Biochemist: The target is Mediator of RNA polymerase II transcription subunit 31, from Galdieria.

Target sequence: MEHSPITEKERFELELELLESFANPMYIHYLAQSGLLDDPAFQRYLHYLQYWQRKPYVYYVEFPHALAFLKLLQVESFRQAMKRQEFALMVYQQQVCSEITCNGK

Starting nanobody, numbered sequentially along the chain: EVQLVESGGGLVQAGESLRLSCAASGSDSVFLRMGWYRQPPGKQREGVAAITLVGSIKYAESVKGRFAISKANAKNTVYLQMNSLRPEDTAVYYCKVIETTFEYWGQGTQVTVSS

Structural biologist: All the structures and binding changes here come from computation, not measurement.

Biochemist: What happens with I98F and E99D in the nanobody's CDR3?

Structural biologist: Ile98 rests against the target's Ile6, Glu10 and Leu14, while Glu99 only grazes Ile6. The pair gives a predicted loss, with no reliable pose. Phenylalanine may be too bulky here, but either mutation could be responsible.

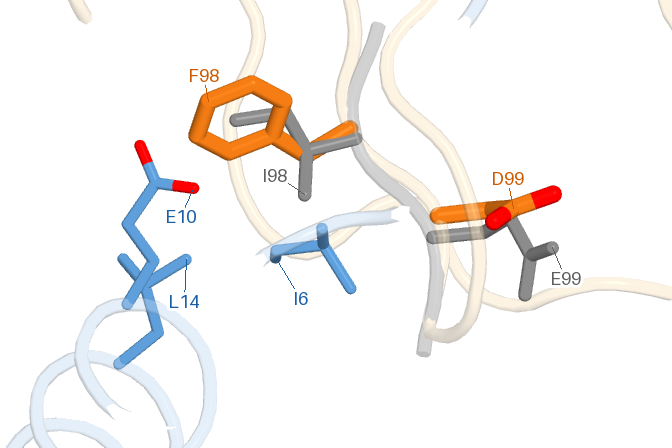
I98F and E99D by the target's Ile6, Glu10 and Leu14, with old side chains gray, new ones orange and target residues blue. In every panel, a dashed line is a polar contact in that particular model; some don't hold up in repeat predictions, and the text doesn't count them.

Biochemist: And L53T with Y104R?

Structural biologist: Leu53 in CDR2 contacts the target's Leu18 and Leu36, and Tyr104 in CDR3 lies against its Met1 and His3. This design is predicted to bind more weakly, and its placement is uncertain. Both mutations add polarity, possibly undermining hydrophobic packing.

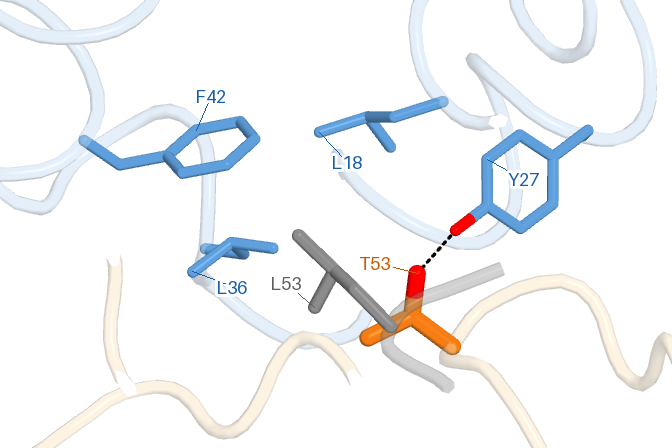
L53T with the target's Leu18, Tyr27, Leu36 and Phe42.

Biochemist: How about F102K and Y104M?

Structural biologist: Phe102 covers the target's His3, Ser4 and Pro5, beside Tyr104 on Met1 and His3. Replacing both is predicted to diminish binding. No dependable pose emerges; perhaps flexible chains substitute poorly for flat rings along the target's N-terminus.

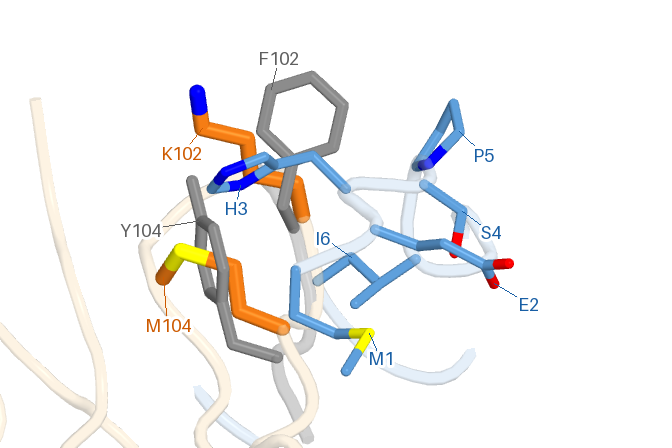
F102K and Y104M along the target's Met1 to Ile6.

Biochemist: What do S29A and L32I do in CDR1?

Structural biologist: Ser29 has no lasting contact, whereas Leu32 touches the target's Leu14 and Tyr45. The result is a predicted loss, without a trustworthy pose. Isoleucine branches closer to the backbone and may fit differently, though Ser29 could matter to the loop's shape.

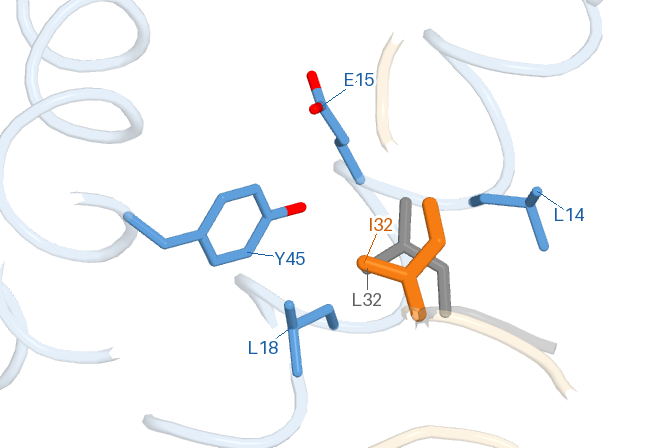
L32I near the target's Leu14, Leu18 and Tyr45.

Biochemist: And S27N with D28M, in the same loop?

Structural biologist: Ser27 makes no consistent contact, and Asp28 just brushes the target's Ala41 and Arg44. The design is predicted to bind more weakly, with its position unresolved. Such sparse contacts explain little, although losing a negative charge near Arg44 might contribute.

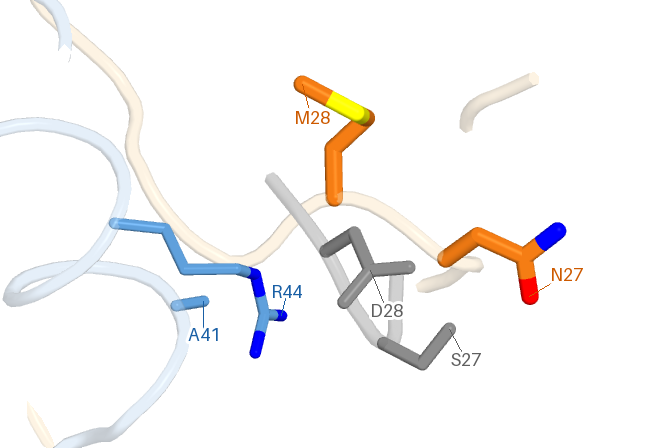
S27N and D28M with the target's Ala41 and Arg44.

Biochemist: What about R33Q and T52Q?

Structural biologist: Arg33 in CDR1 leans on the target's Leu14, and Thr52 in CDR2 touches and hydrogen-bonds to its Glu17. Together the mutations bring a predicted loss and no credible pose. Glutamine can hydrogen-bond too, but may be too long to replace threonine, and it lacks arginine's charge.

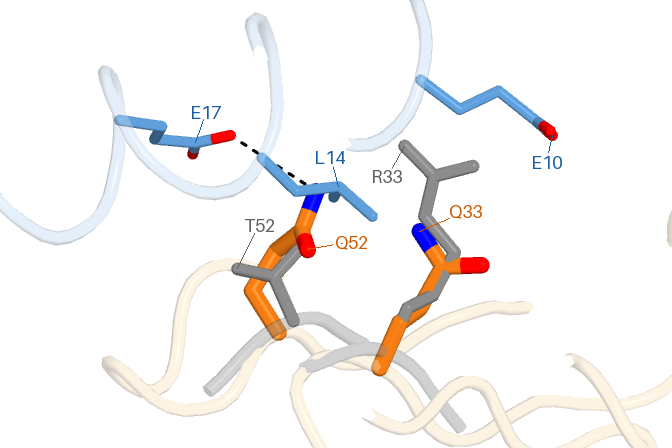
R33Q and T52Q by the target's Glu10, Leu14 and Glu17.

Biochemist: What does E103S do?

Structural biologist: Glu103 in CDR3 pairs its backbone with the target's Ser4 and contacts Ile6, with its charge close to the target's Glu10. Serine is predicted to boost binding, and this design becomes the template. The backbone pairing stays and Ser103 adds hydrogen bonding to Ser4, although it and Ile98 lose touch with Ile6. Relief of repulsion from Glu10 is a likely reason.

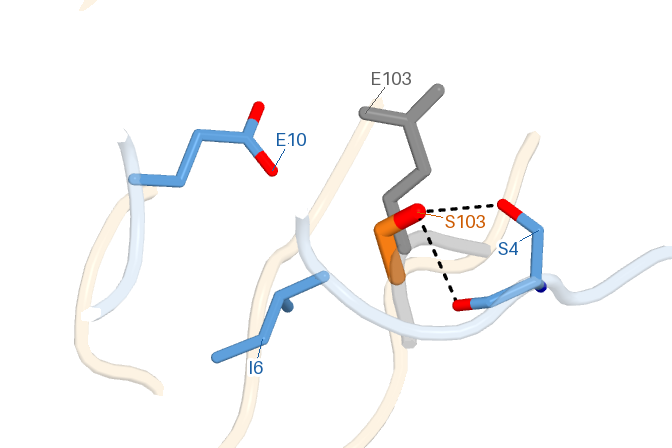
E103S beside the target's Ser4, Ile6 and Glu10.

Biochemist: How do L32V and V54I fare on that template?

Structural biologist: Leu32 now rests on the target's Tyr45, and Val54 in CDR2 on its Glu17, Leu18, Ser21 and Tyr27. They give a predicted loss. The nanobody shifts to another surface, with Val32 against the target's Phe87, Met90, Val91 and Gln94, and Ile54 against its His65, Ala68, Phe69 and Gln95. The original site may be sensitive to shape at either position.

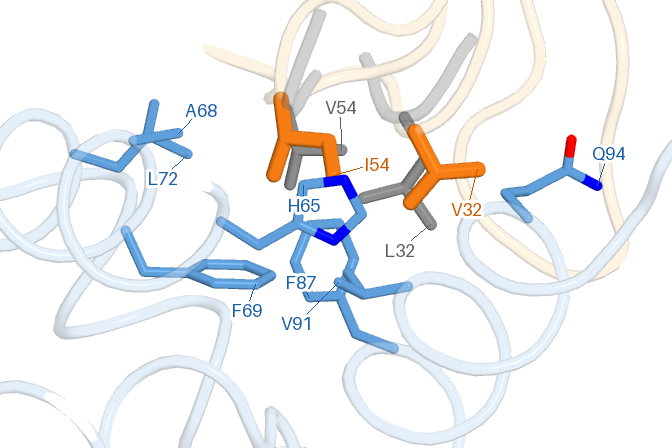
L32V and V54I, with the designs superimposed, near the target's His65, Phe69, Phe87 and Val91.

Biochemist: And K96V with S103F?

Structural biologist: In the template, Lys96 of CDR3 forms a salt bridge with the target's Glu10, and Ser103 hydrogen-bonds to Ser4. The combination is predicted to diminish binding. Phe103 keeps the backbone pairing and reaches Ile6, while Leu32 and Ile98 regain the target's Leu14 and Ile6, respectively. But Val96 has no stable contact, and the lost salt bridge and serine hydrogen bonding may outweigh that packing.

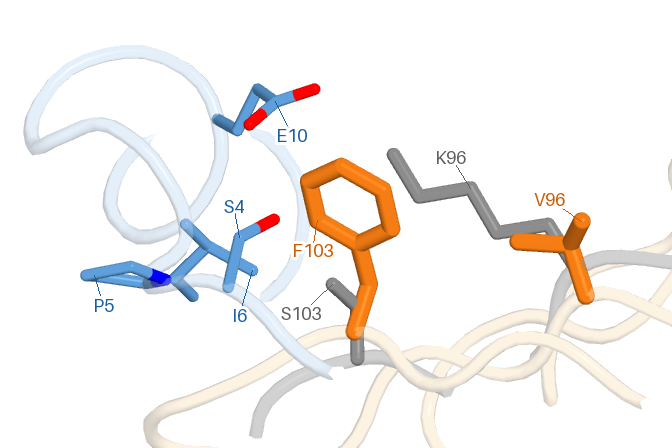
K96V and S103F by the target's Ser4, Pro5, Ile6 and Glu10.

Biochemist: What about V54L alone?

Structural biologist: Val54 nestles among the target's Glu17, Leu18, Ser21 and Tyr27. Leucine causes a large predicted loss, and the complex cannot be modelled with confidence. The space probably suits a compact side chain.

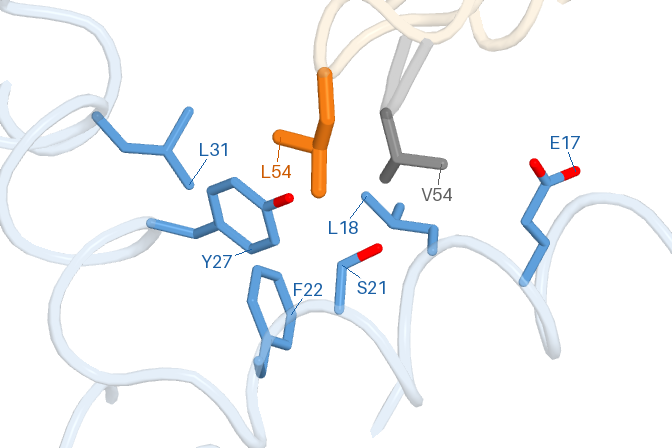
V54L among the target's Glu17, Leu18, Ser21 and Tyr27.

Biochemist: And T52A?

Structural biologist: Thr52 both contacts and hydrogen-bonds to the target's Glu17. With alanine, the design is predicted to bind far more weakly, and no reliable pose remains. Alanine lacks the hydroxyl and some of the bulk, suggesting that threonine's hold on Glu17 is an anchor.

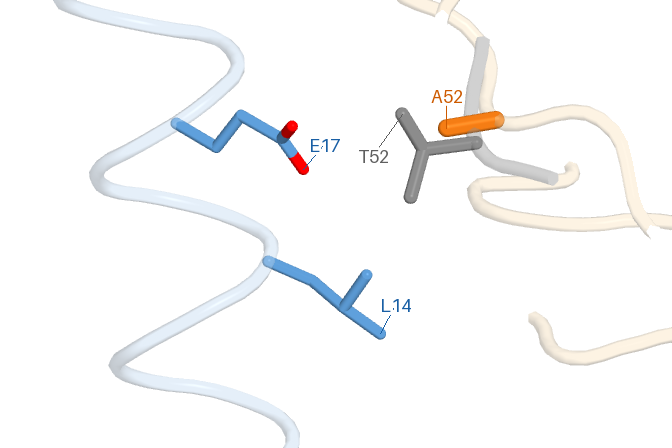
T52A near the target's Leu14 and Glu17.

Biochemist: What happens with L32A?

Structural biologist: Leu32 lies against the target's Tyr45. Trimming it is predicted to diminish binding. The nanobody settles differently, with Ala32 only skimming the target's Gln94. Leucine's reach may help hold the original arrangement.

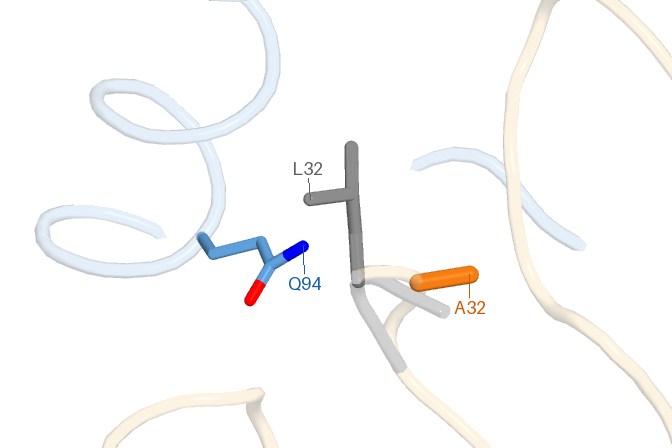
L32A, with the designs superimposed, near the target's Gln94.

Biochemist: How about S56N and Y104F?

Structural biologist: Ser56 in CDR2 hydrogen-bonds to the target's Glu17, and Tyr104 contacts its Met1 and His3. The pair yields a predicted gain and becomes the template. Asn56 keeps the hydrogen bond and also presses against Glu17, while Phe104 retains the ring's contacts. The tyrosine hydroxyl seems dispensable, but neither mutation can be credited alone.

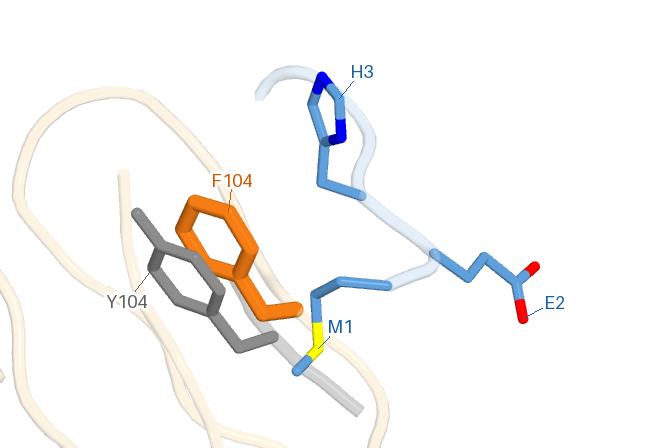
Y104F beside the target's Met1, Glu2 and His3.

Biochemist: What does L32D do?

Structural biologist: In this template, Leu32 touches the target's Leu14 and Tyr45. Aspartate is predicted to diminish binding sharply, leaving the pose uncertain. A short, charged group is probably costly to bury against these largely nonpolar neighbors.

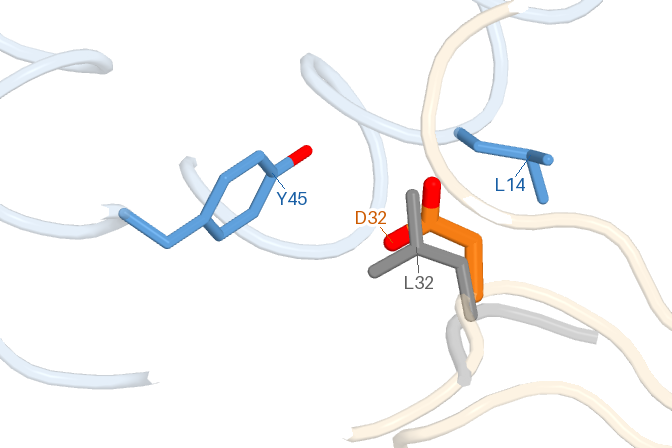
L32D, superimposed on the template, by the target's Leu14 and Tyr45.

Biochemist: And F104L?

Structural biologist: Phe104 lies on the target's Met1 and His3. The predicted loss is large, with no convincing pose. Leucine is also hydrophobic, so the ring's broad, flat face may be what matters.

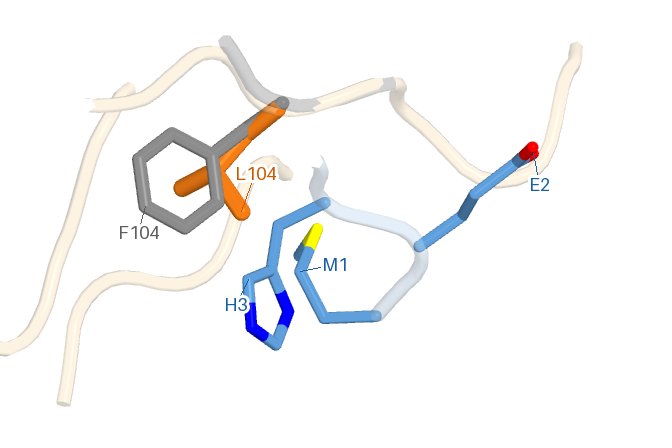
F104L, superimposed on the template, by the target's Met1, Glu2 and His3.

Biochemist: What about I98M?

Structural biologist: Ile98 currently contacts the target's Glu10 and Leu14. With methionine, the nanobody is predicted to bind much more weakly. Met98 keeps those neighbors and adds Ile6, and the binder's Val30 reaches the target's Tyr45. However, the binder's Leu53 leaves Leu36, Lys96 loses its salt bridge to Glu10, and Ser103 loses a hydrogen bond to Ser4. The longer chain may unsettle the wider interface.

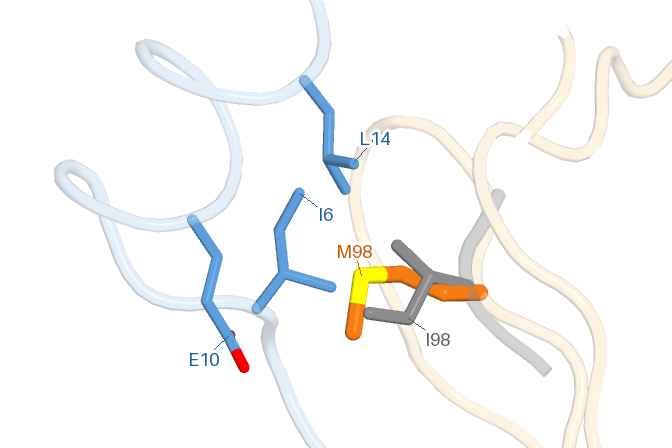
I98M against the target's Ile6, Glu10 and Leu14.

Biochemist: How does N56Y fare?

Structural biologist: Asn56 touches and hydrogen-bonds to the target's Glu17. Tyrosine brings a predicted loss. It still contacts Glu17 but forms no hydrogen bond, suggesting that a short polar side chain meets this carboxylate better.

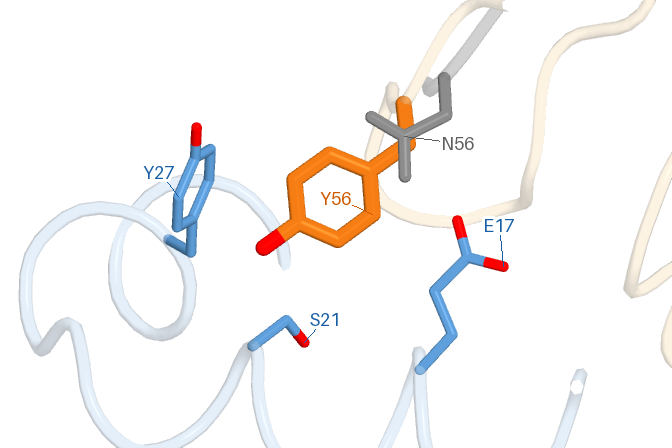
N56Y near the target's Glu17, Ser21 and Tyr27.

Biochemist: And S103V?

Structural biologist: Ser103 hydrogen-bonds to the target's Ser4, backbone pairing included. With valine, the design is predicted to bind more tightly and becomes the template. The backbone pairing survives, and both Val103 and Ile98 contact the target's Ile6, although serine's extra hydrogen bond goes, as does a salt bridge from the binder's Arg33 to Glu10. Valine's preference for strands and its nonpolar surface may more than compensate.

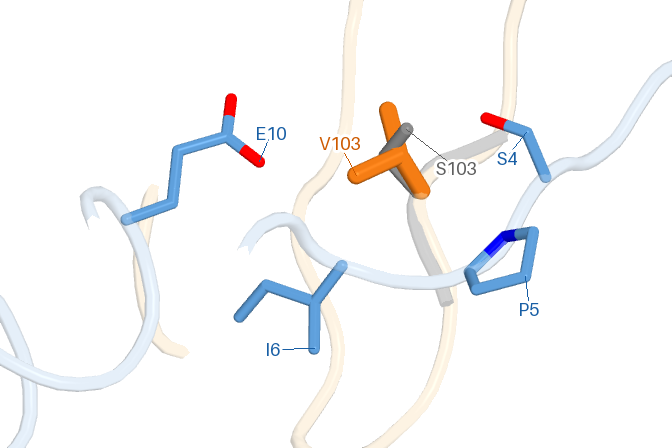
S103V beside the target's Ser4, Pro5, Ile6 and Glu10.

Biochemist: What about V54P with N56S?

Structural biologist: Val54 sits against the target's Glu17, Leu18 and Ser21, while Asn56 touches and hydrogen-bonds to Glu17. The pair is predicted to boost binding and is carried forward. Pro54 keeps the same neighbors, and Ser56 retains the hydrogen bond with less packing. The contacts don't explain the gain; proline might stiffen CDR2, but its effect isn't separated from serine's.

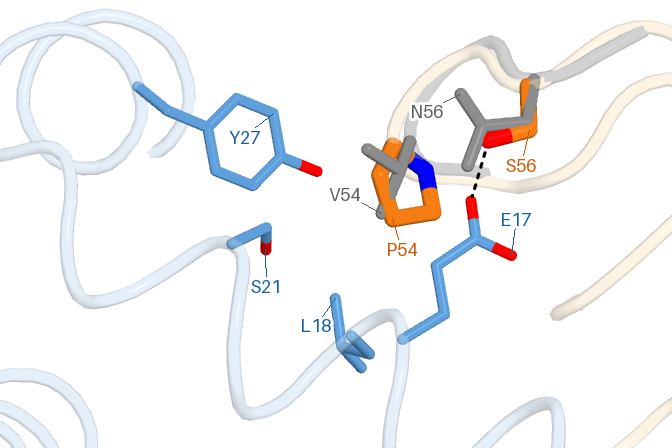
V54P and N56S by the target's Glu17, Leu18, Ser21 and Tyr27.

Biochemist: Which design comes out best overall?

Structural biologist: That one, which carries V54P, E103V and Y104F relative to the start, with Ser56 restored. It is predicted to bind far more tightly than the starting nanobody, and its modelled interface is confident.

Final sequence: EVQLVESGGGLVQAGESLRLSCAASGSDSVFLRMGWYRQPPGKQREGVAAITLPGSIKYAESVKGRFAISKANAKNTVYLQMNSLRPEDTAVYYCKVIETTFVFWGQGTQVTVSS

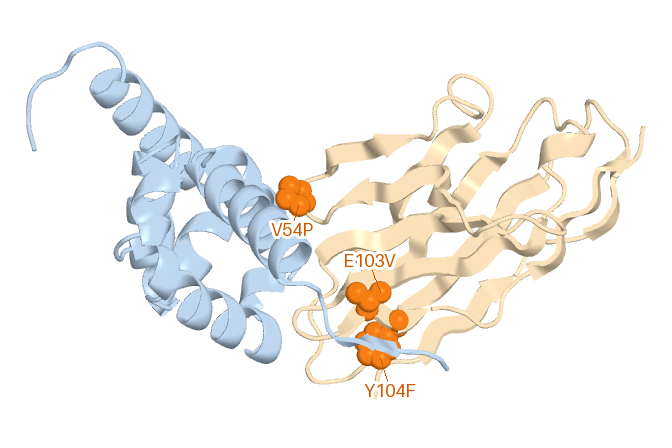
The final complex, with the target pale blue, the binder pale orange and side chains differing from the start as orange spheres.

Biochemist: So what does this target want from a binder?

Structural biologist: The predictions favor a strand running along its N-terminus, with the binder's Thr101, Val103 and Trp105 pairing through their backbones with the target's Ile6, Ser4 and Glu2. They favor a small, uncharged residue at 103, ideally valine among those tried, and an aromatic ring at 104. Phe102 supplies another ring, though it is never changed alone.

Against the target's helices, they favor leucine at binder position 32, on Leu14 and Tyr45, and isoleucine at 98, on Ile6 and Leu14. The target's Glu17 is best met by Thr52 and a short hydrogen-bond donor at 56, with compact proline or valine at 54. The binder's Val30 and Leu53 add hydrophobic packing, and its Lys96 and Asp28 form salt bridges with the target's Glu10 and Arg44, though their individual worth is untested.

The predictions argue against negative charge at 32 or 103, alanine at 32 or 52, and tyrosine at 56. They also warn against assuming that hydrophobic residues are interchangeable: leucine at 54 or 104 and methionine at 98 each bring a large predicted loss.